The binder covers a patch of the target where a short loop runs between two helices, with a strand lying alongside. The target is a beta-lactamase-related domain-containing protein from a Nitrospirota bacterium, and the sequence here may be just one domain of it.

Target sequence: MKHKLKGNYEREREVWLDGERLDPKPSQKYHNHSPDGFNWGYLGSGCAQLALAIMLKLTGEAVGYQMFKEKVIAGLPQGESFEIEFEL

The starting design, an 89-residue minibinder: SIEVEDMELIKNKDGTYNITIKFKTKEDALKRYRTLKFLFGAILSKDGLSLTVSNVTLKMIIDNILPPKEQYQLFKKYGLLEEAEKLMQ

Structure prediction before any mutation:
Amino acid sequence: MKHKLKGNYEREREVWLDGERLDPKPSQKYHNHSPDGFNWGYLGSGCAQLALAIMLKLTGEAVGYQMFKEKVIAGLPQGESFEIEFEL
Amino acid sequence: SIEVEDMELIKNKDGTYNITIKFKTKEDALKRYRTLKFLFGAILSKDGLSLTVSNVTLKMIIDNILPPKEQYQLFKKYGLLEEAEKLMQ
Repeated sequence: MKHKLKGNYEREREVWLDGERLDPKPSQKYHNHSPDGFNWGYLGSGCAQLALAIMLKLTGEAVGYQMFKEKVIAGLPQGESFEIEFEL
Repeated sequence: SIEVEDMELIKNKDGTYNITIKFKTKEDALKRYRTLKFLFGAILSKDGLSLTVSNVTLKMIIDNILPPKEQYQLFKKYGLLEEAEKLMQ
């Protein structure tokens, strides 16, 4: 199934998944990698937090989130807004 | 929640593993399949109840493929609890 992911770097790095704002809090409760929320474009704690939030939202499980970080989140444009599609 | 019925671990010549996960229902298998197909190229069995992920390390299993309860079941079954504990440090 195709999903849309949009990041607004200048709006405090907020992220939208399928048109819905992705709240960092549920993923932080599961495992708090990044108290300051999401980031992208490299391999770091904010990127791990984003990957975890996406996997929990889409699948209900944390399974695969470190690889999702490596395959998808790390390749996003660092320090910039983005809009991509990915298939899961 | 997803319920696993059994897991099989087969060691390859290169030291990686193939893991096969048998689920209690086709619905549970499909949920895990969507993730593991995309991320690891997992193969769904013809009966729709099992997934196989090939050529993975124990650390990949720990970090990505199984949740903690299933990891414990697998590592206990194959006598790998001590090795797994070292990889988690």

Every structure and binding outcome here is a prediction from a modeled interface, with nothing measured.

At the start, the binder's first helix presents R32, T35, L36, F38, L39 and F40 to the target, joined by I2 from a loop and N64 from the second helix. Each round makes one mutation in the current lead, the best design so far.

## Round 1: L39Y

The model says L39Y greatly weakens the interface. On the binder's first helix, L39 nestles against target G64, M67 and F68, with a backbone hydrogen bond to target K71. Tyrosine leaves no reliable bound arrangement, perhaps because its ring is too bulky for the space. The starting design remains the current lead.

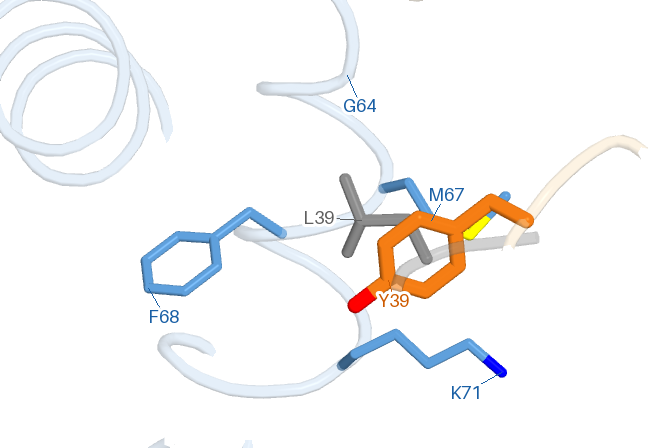
L39Y near target G64, M67, F68 and K71, with the old side chain gray, the new one orange and target residues blue. Here and below, any dashes link polar atoms that lie close in one sampled model; the text counts only contacts that most of the models share.

## Round 2: I2H

The binder is changed by I2H, and predicted binding suffers badly. The loop isoleucine rests against target E61, whereas histidine finds no lasting partner. Binder K31 gains a hydrogen bond to the backbone of target T59, apparently too little to compensate.

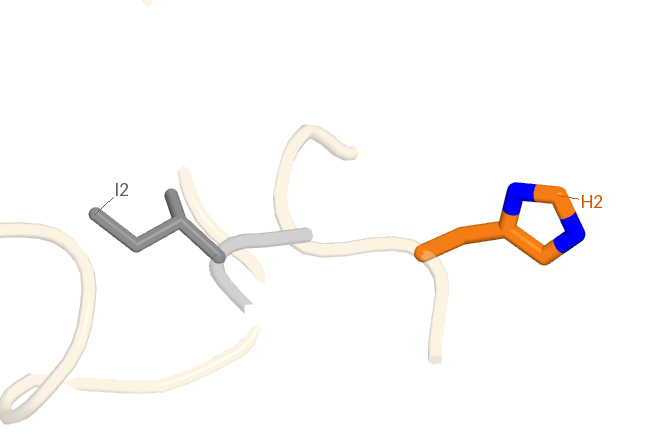
I2H, with the old binder laid onto the new pose and no target residue close enough to draw.

## Round 3: R34L

Computationally, the binder carrying R34L binds less well than the current lead. Both side chains only graze target L88 from the first helix, so the contacts do not explain the loss.

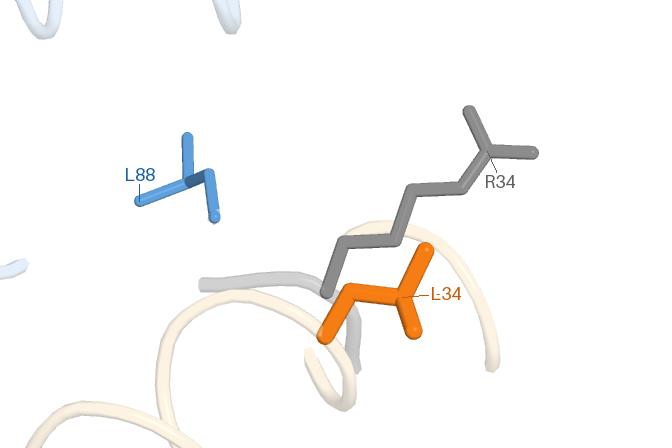
R34L beside target L88.

## Round 4: N64D

The predicted outcome of N64D is a more stable complex, and it becomes the current lead. This second-helix position keeps its backbone-to-backbone hydrogen bond with target G64. Asparagine also bonds to the backbone of target Q66 and M67, and aspartate extends that network to G64 and Y65.

A target helix begins here, and its exposed backbone NH groups probably suit a negative side chain. Elsewhere, binder F38 shifts from target F68 to E87.

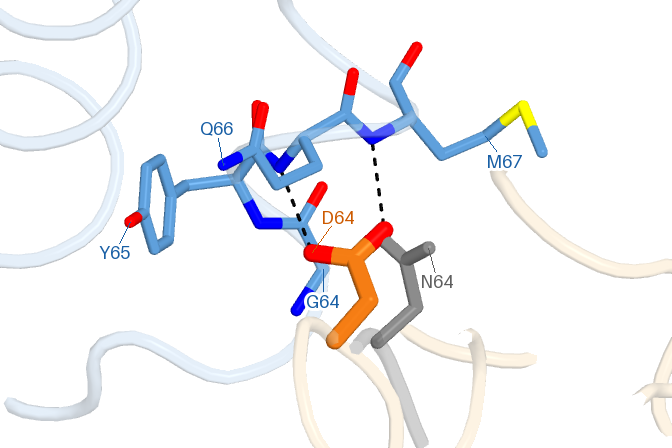
N64D with target G64, Y65, Q66 and M67.

## Round 5: R32K

According to the model, R32K sharply weakens the interface. Lysine preserves the salt bridge from the first helix to target E61, but loses arginine's contact with target V63, as do binder T35 and L36. Charge alone seems insufficient, and arginine's longer reach may help seat the helix.

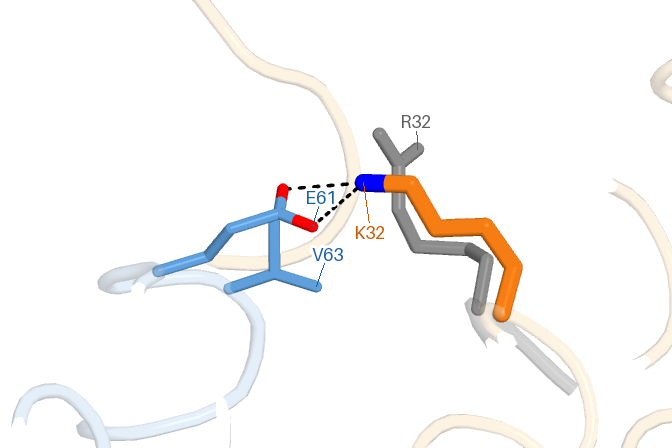
R32K with target E61 and V63.

## Round 6: D63N

The binder takes on D63N, with no net effect on predicted binding. Either residue only skims target Y65 and Q66 from the second helix, which may be why the charge matters little. Binder F38 loses touch with target E87, and the mutation is not kept.

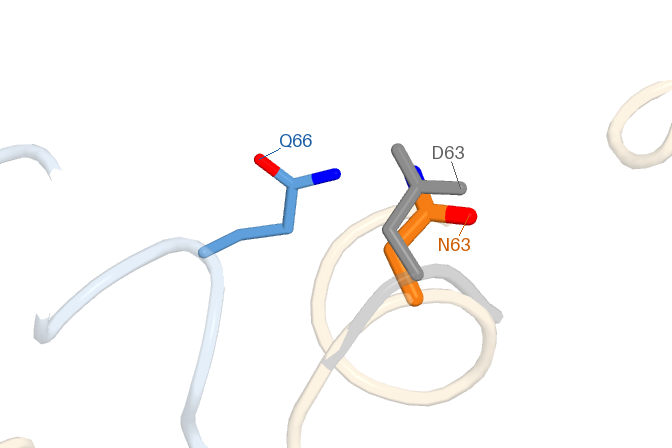
D63N beside target Q66.

## Round 7: L39D

With L39D, computed binding is far poorer than the current lead's. Leucine's contacts with target G64, M67 and F68 give way to a complex that cannot be placed with confidence. Burying a charge against methionine and phenylalanine is likely to be costly.

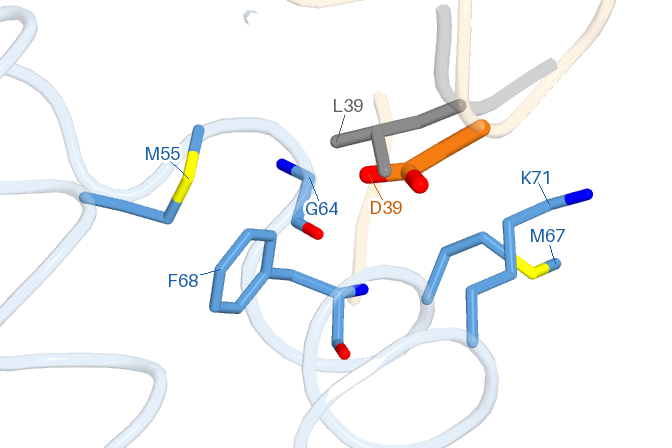
L39D laid onto the earlier design's pose, with target M55, G64, M67, F68 and K71.

## Round 8: F40N

The expected outcome of F40N is a much less stable complex. The first-helix phenylalanine leans on target M67, while asparagine hardly reaches that residue or target G64. A small polar group seems a poor substitute for a ring against methionine. Binder F38 also slips off target E87.

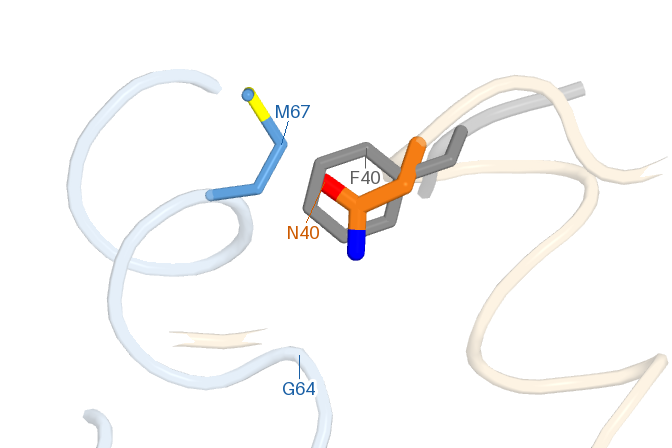
F40N with target G64 and M67.

## Round 9: L36I

The model says L36I weakens the interface. Leucine on the first helix sits against target V63, but isoleucine, which branches closer to the backbone, only brushes it. That poorer reach may explain the loss. Meanwhile, binder F40 picks up target G64, and binder F38 lets go of target E87.

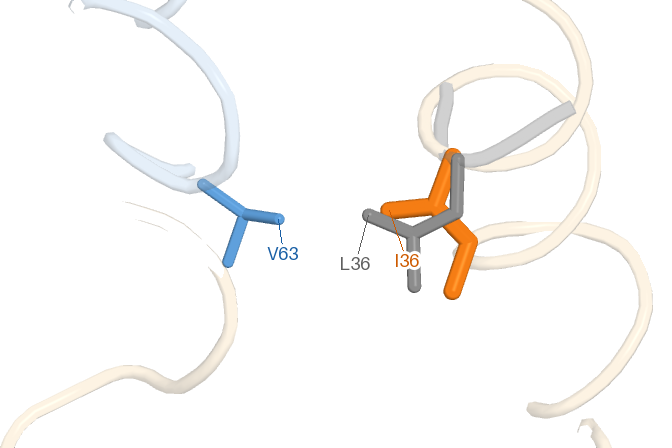
L36I beside target V63.

## Round 10: L36F

The binder is changed by L36F, and predicted binding improves. The mutation joins N64D in the current lead. Phenylalanine keeps the contact with target V63 while its neighbors rearrange: binder R32 and T35 leave V63, T35 reaches target L88, and binder F38 moves from target E87 to K71 and V72. The broader ring may cover the valine better, or the benefit may come from these shifts.

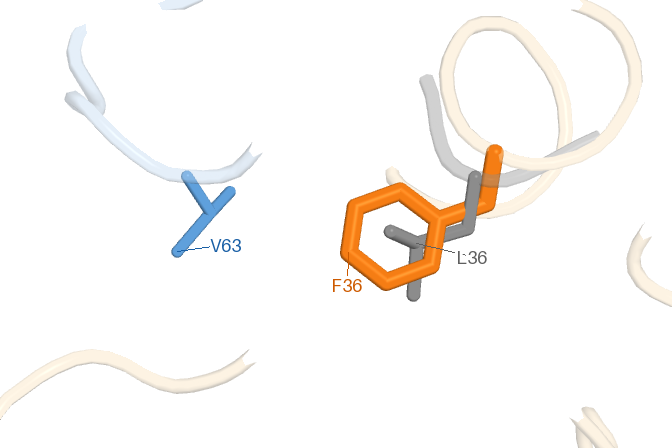
L36F beside target V63.

## Round 11: L39Y

Computationally, L39Y, now alongside D64 and F36 in the binder, fares far worse than the current lead. Leucine still lies against target G64, M67 and F68, and tyrosine again yields no trustworthy placement. The intervening mutations do not appear to have made room for it.

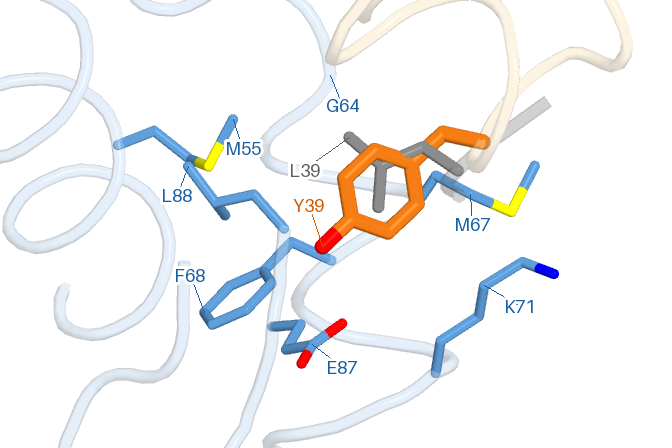
L39Y with target M55, G64, M67, F68, K71, E87 and L88.

## Round 12: L66T

The modeled outcome of L66T is a complex about as stable as before. This binder loop position lies at the fringe of target V63 with either side chain, so there is probably little hydrophobic contact to lose. Binder R32 regains its contact with that valine, but the current lead stands.

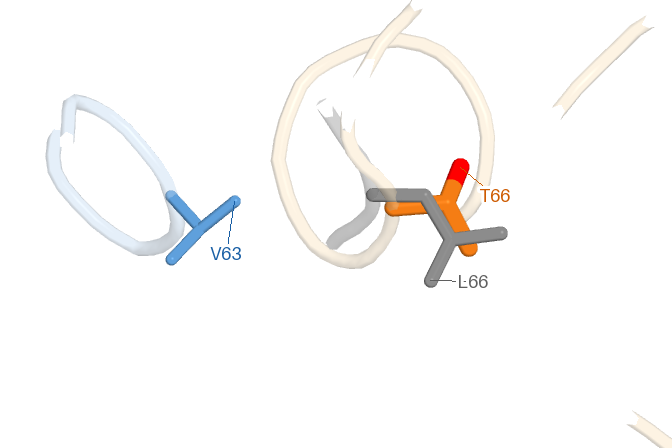
L66T beside target V63.

## Round 13: L39V

In the model, L39V leaves the interface about as strong as it was. Valine holds on to target M67 and F68 but gives up G64. Binder F38 trades target K71 for F68 and L88, possibly making up for the smaller side chain, while binder T35 loses target L88. The current lead keeps leucine.

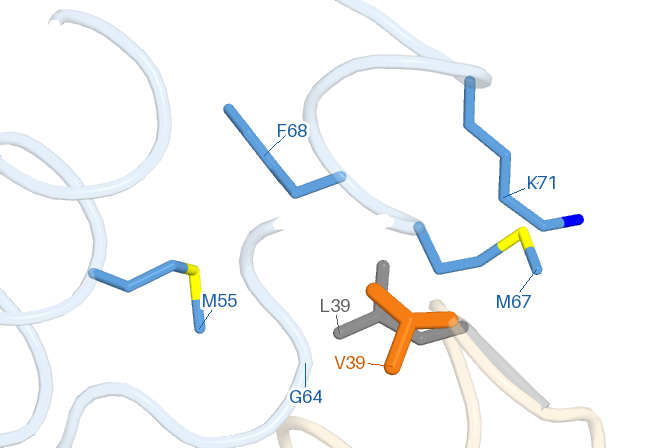
L39V with target M55, G64, M67, F68 and K71.

## Round 14: L39D

The binder, now carrying F36, is changed by L39D, and severe impairment of binding is predicted. Where leucine fits against target G64, M67 and F68, aspartate again leaves the docking uncertain. This is consistent with an oily spot that offers a charge nothing in exchange for shedding water.

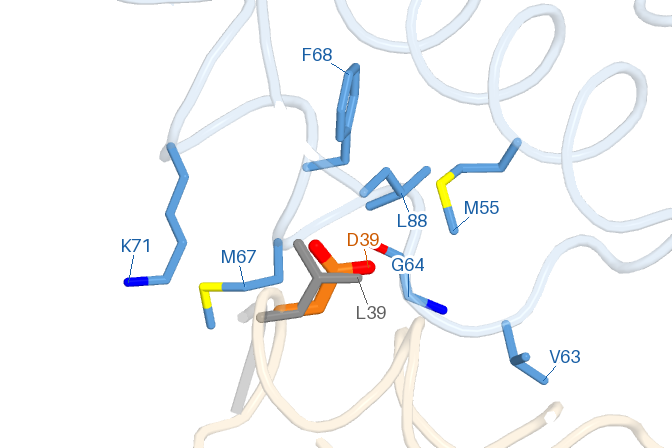
L39D laid onto the earlier design's pose, with target M55, V63, G64, M67, F68, K71 and L88.

## Round 15: R32I

The binder carrying R32I is computed to bind less well than the current lead. Isoleucine cannot form arginine's salt bridge with target E61 and makes no consistent contact of its own, a likely source of the loss. Binder T35 also parts from target M55 and L88, and binder F38 from target K71.

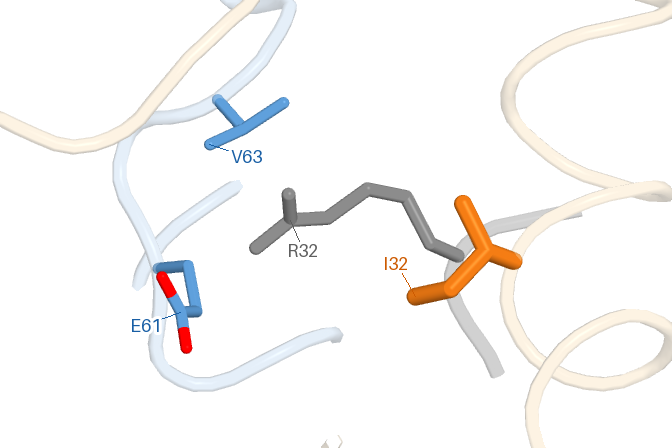
R32I with target E61 and V63.

## Round 16: P67V

The predicted outcome of P67V is essentially unchanged stability, and the mutation is not carried forward. The binder's loop proline rests on target V63, whereas valine only glances off target E61 and V63. Binder F38 also loses target K71, suggesting that neither of the old contacts is essential.

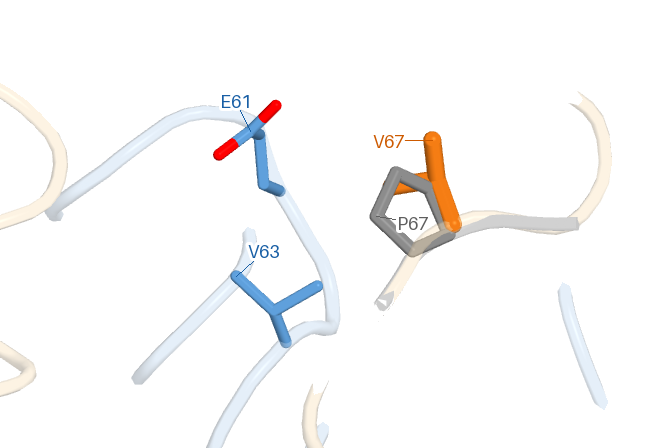
P67V with target E61 and V63.

## Round 17: L39I

The model says L39I greatly weakens the interface. Yet isoleucine keeps leucine's contacts with target G64, M67 and F68, and adds M55, L88 and a backbone hydrogen bond to K71. Nearby, binder F38 swaps target K71 and V72 for L88, which binder T35 loses.

These contacts do not account for so large a drop. Nor does branching near the backbone alone, since valine shares that feature and is tolerated.

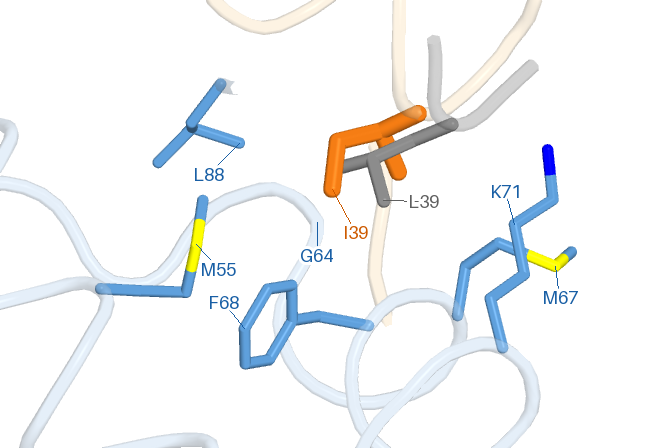
L39I with target M55, G64, M67, F68, K71 and L88.

## Round 18: F38I

The binder takes on F38I, and predicted binding is enhanced, making this the current lead. From the first helix, phenylalanine touches target K71 and V72. Isoleucine instead settles against E87 and L88 on the target's strand, and binder L39 now reaches L88 too. The more compact hydrophobic side chain may let the helix fit more snugly against that strand.

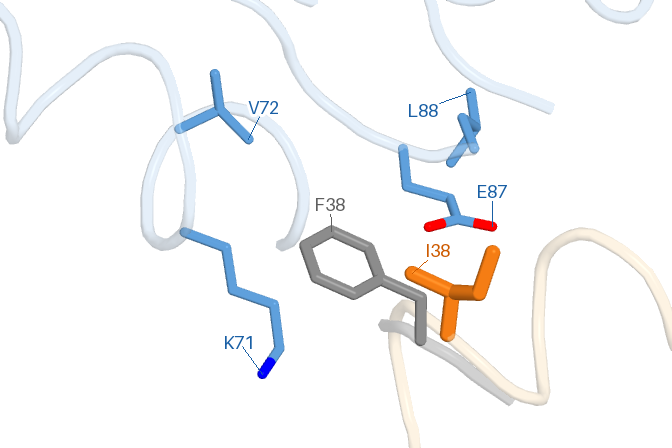
F38I with target K71, V72, E87 and L88.

## Round 19: F36I

Computationally, the binder carrying F36I binds far less well than the current lead. Phenylalanine's contact with target V63 dwindles to a light touch, echoing isoleucine's poor reach in round 9. Binder I38 loses target E87, and binder E70 ends up near target E61, where the negative charges may repel.

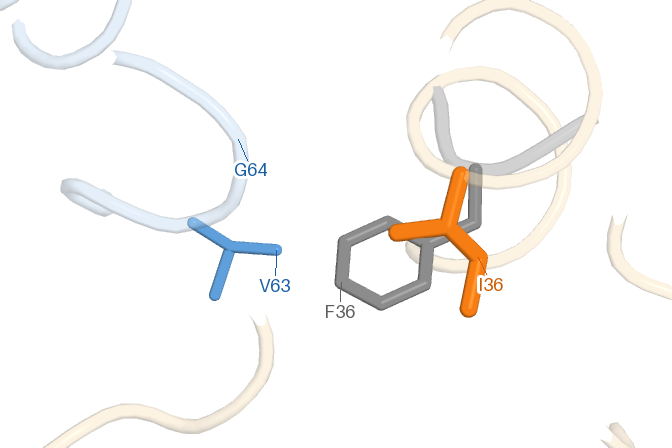
F36I with target V63 and G64.

## The final design

The best design overall comes from round 18 and carries N64D, L36F and F38I. It is predicted to bind far better than the starting design, with a confidently modeled interface.

Final sequence: SIEVEDMELIKNKDGTYNITIKFKTKEDALKRYRTFKILFGAILSKDGLSLTVSNVTLKMIIDDILPPKEQYQLFKKYGLLEEAEKLMQ

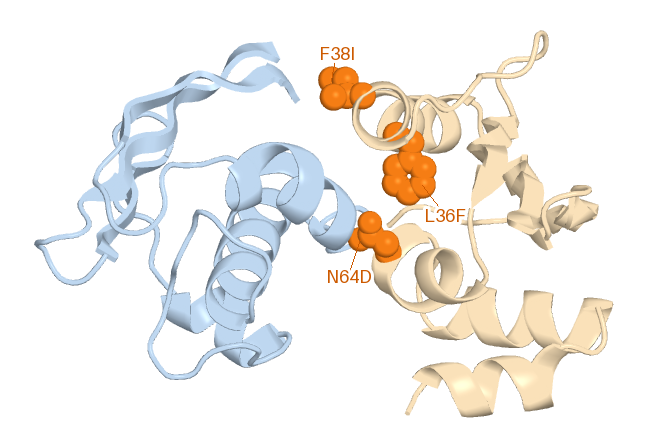
The whole final complex, with the target pale blue, the binder pale orange and the side chains changed by L36F, F38I and N64D as orange spheres.

## What this target wants from a binder

The predictions favor a hydrophobic face on the binder's first helix, with a particular shape at each position. Binder L39 is central, meeting target M55, G64, M67, F68 and L88. Valine is tolerated there, while tyrosine, aspartate and even isoleucine are strongly disfavored. Against target V63, binder position 36 does best with phenylalanine, then leucine, then isoleucine. Position 38 prefers isoleucine to phenylalanine, joining binder T35 against the target's strand. Binder F40 covers target G64 and M67, where asparagine does poorly.

Around that face, the predictions favor polar anchors: aspartate at binder position 64, hydrogen bonding to the target backbone from G64 to M67, and arginine at position 32, pairing with target E61. Neither lysine nor isoleucine stands in for that arginine.

Binder positions 63, 66 and 67 each accept the substitution tried, but the edges are not all free to vary, as I2H and R34L both lower predicted binding. Above all, the predictions argue against putting polar groups into the hydrophobic face, and against assuming that a similar side chain, or one that touches more of the target, will serve as well.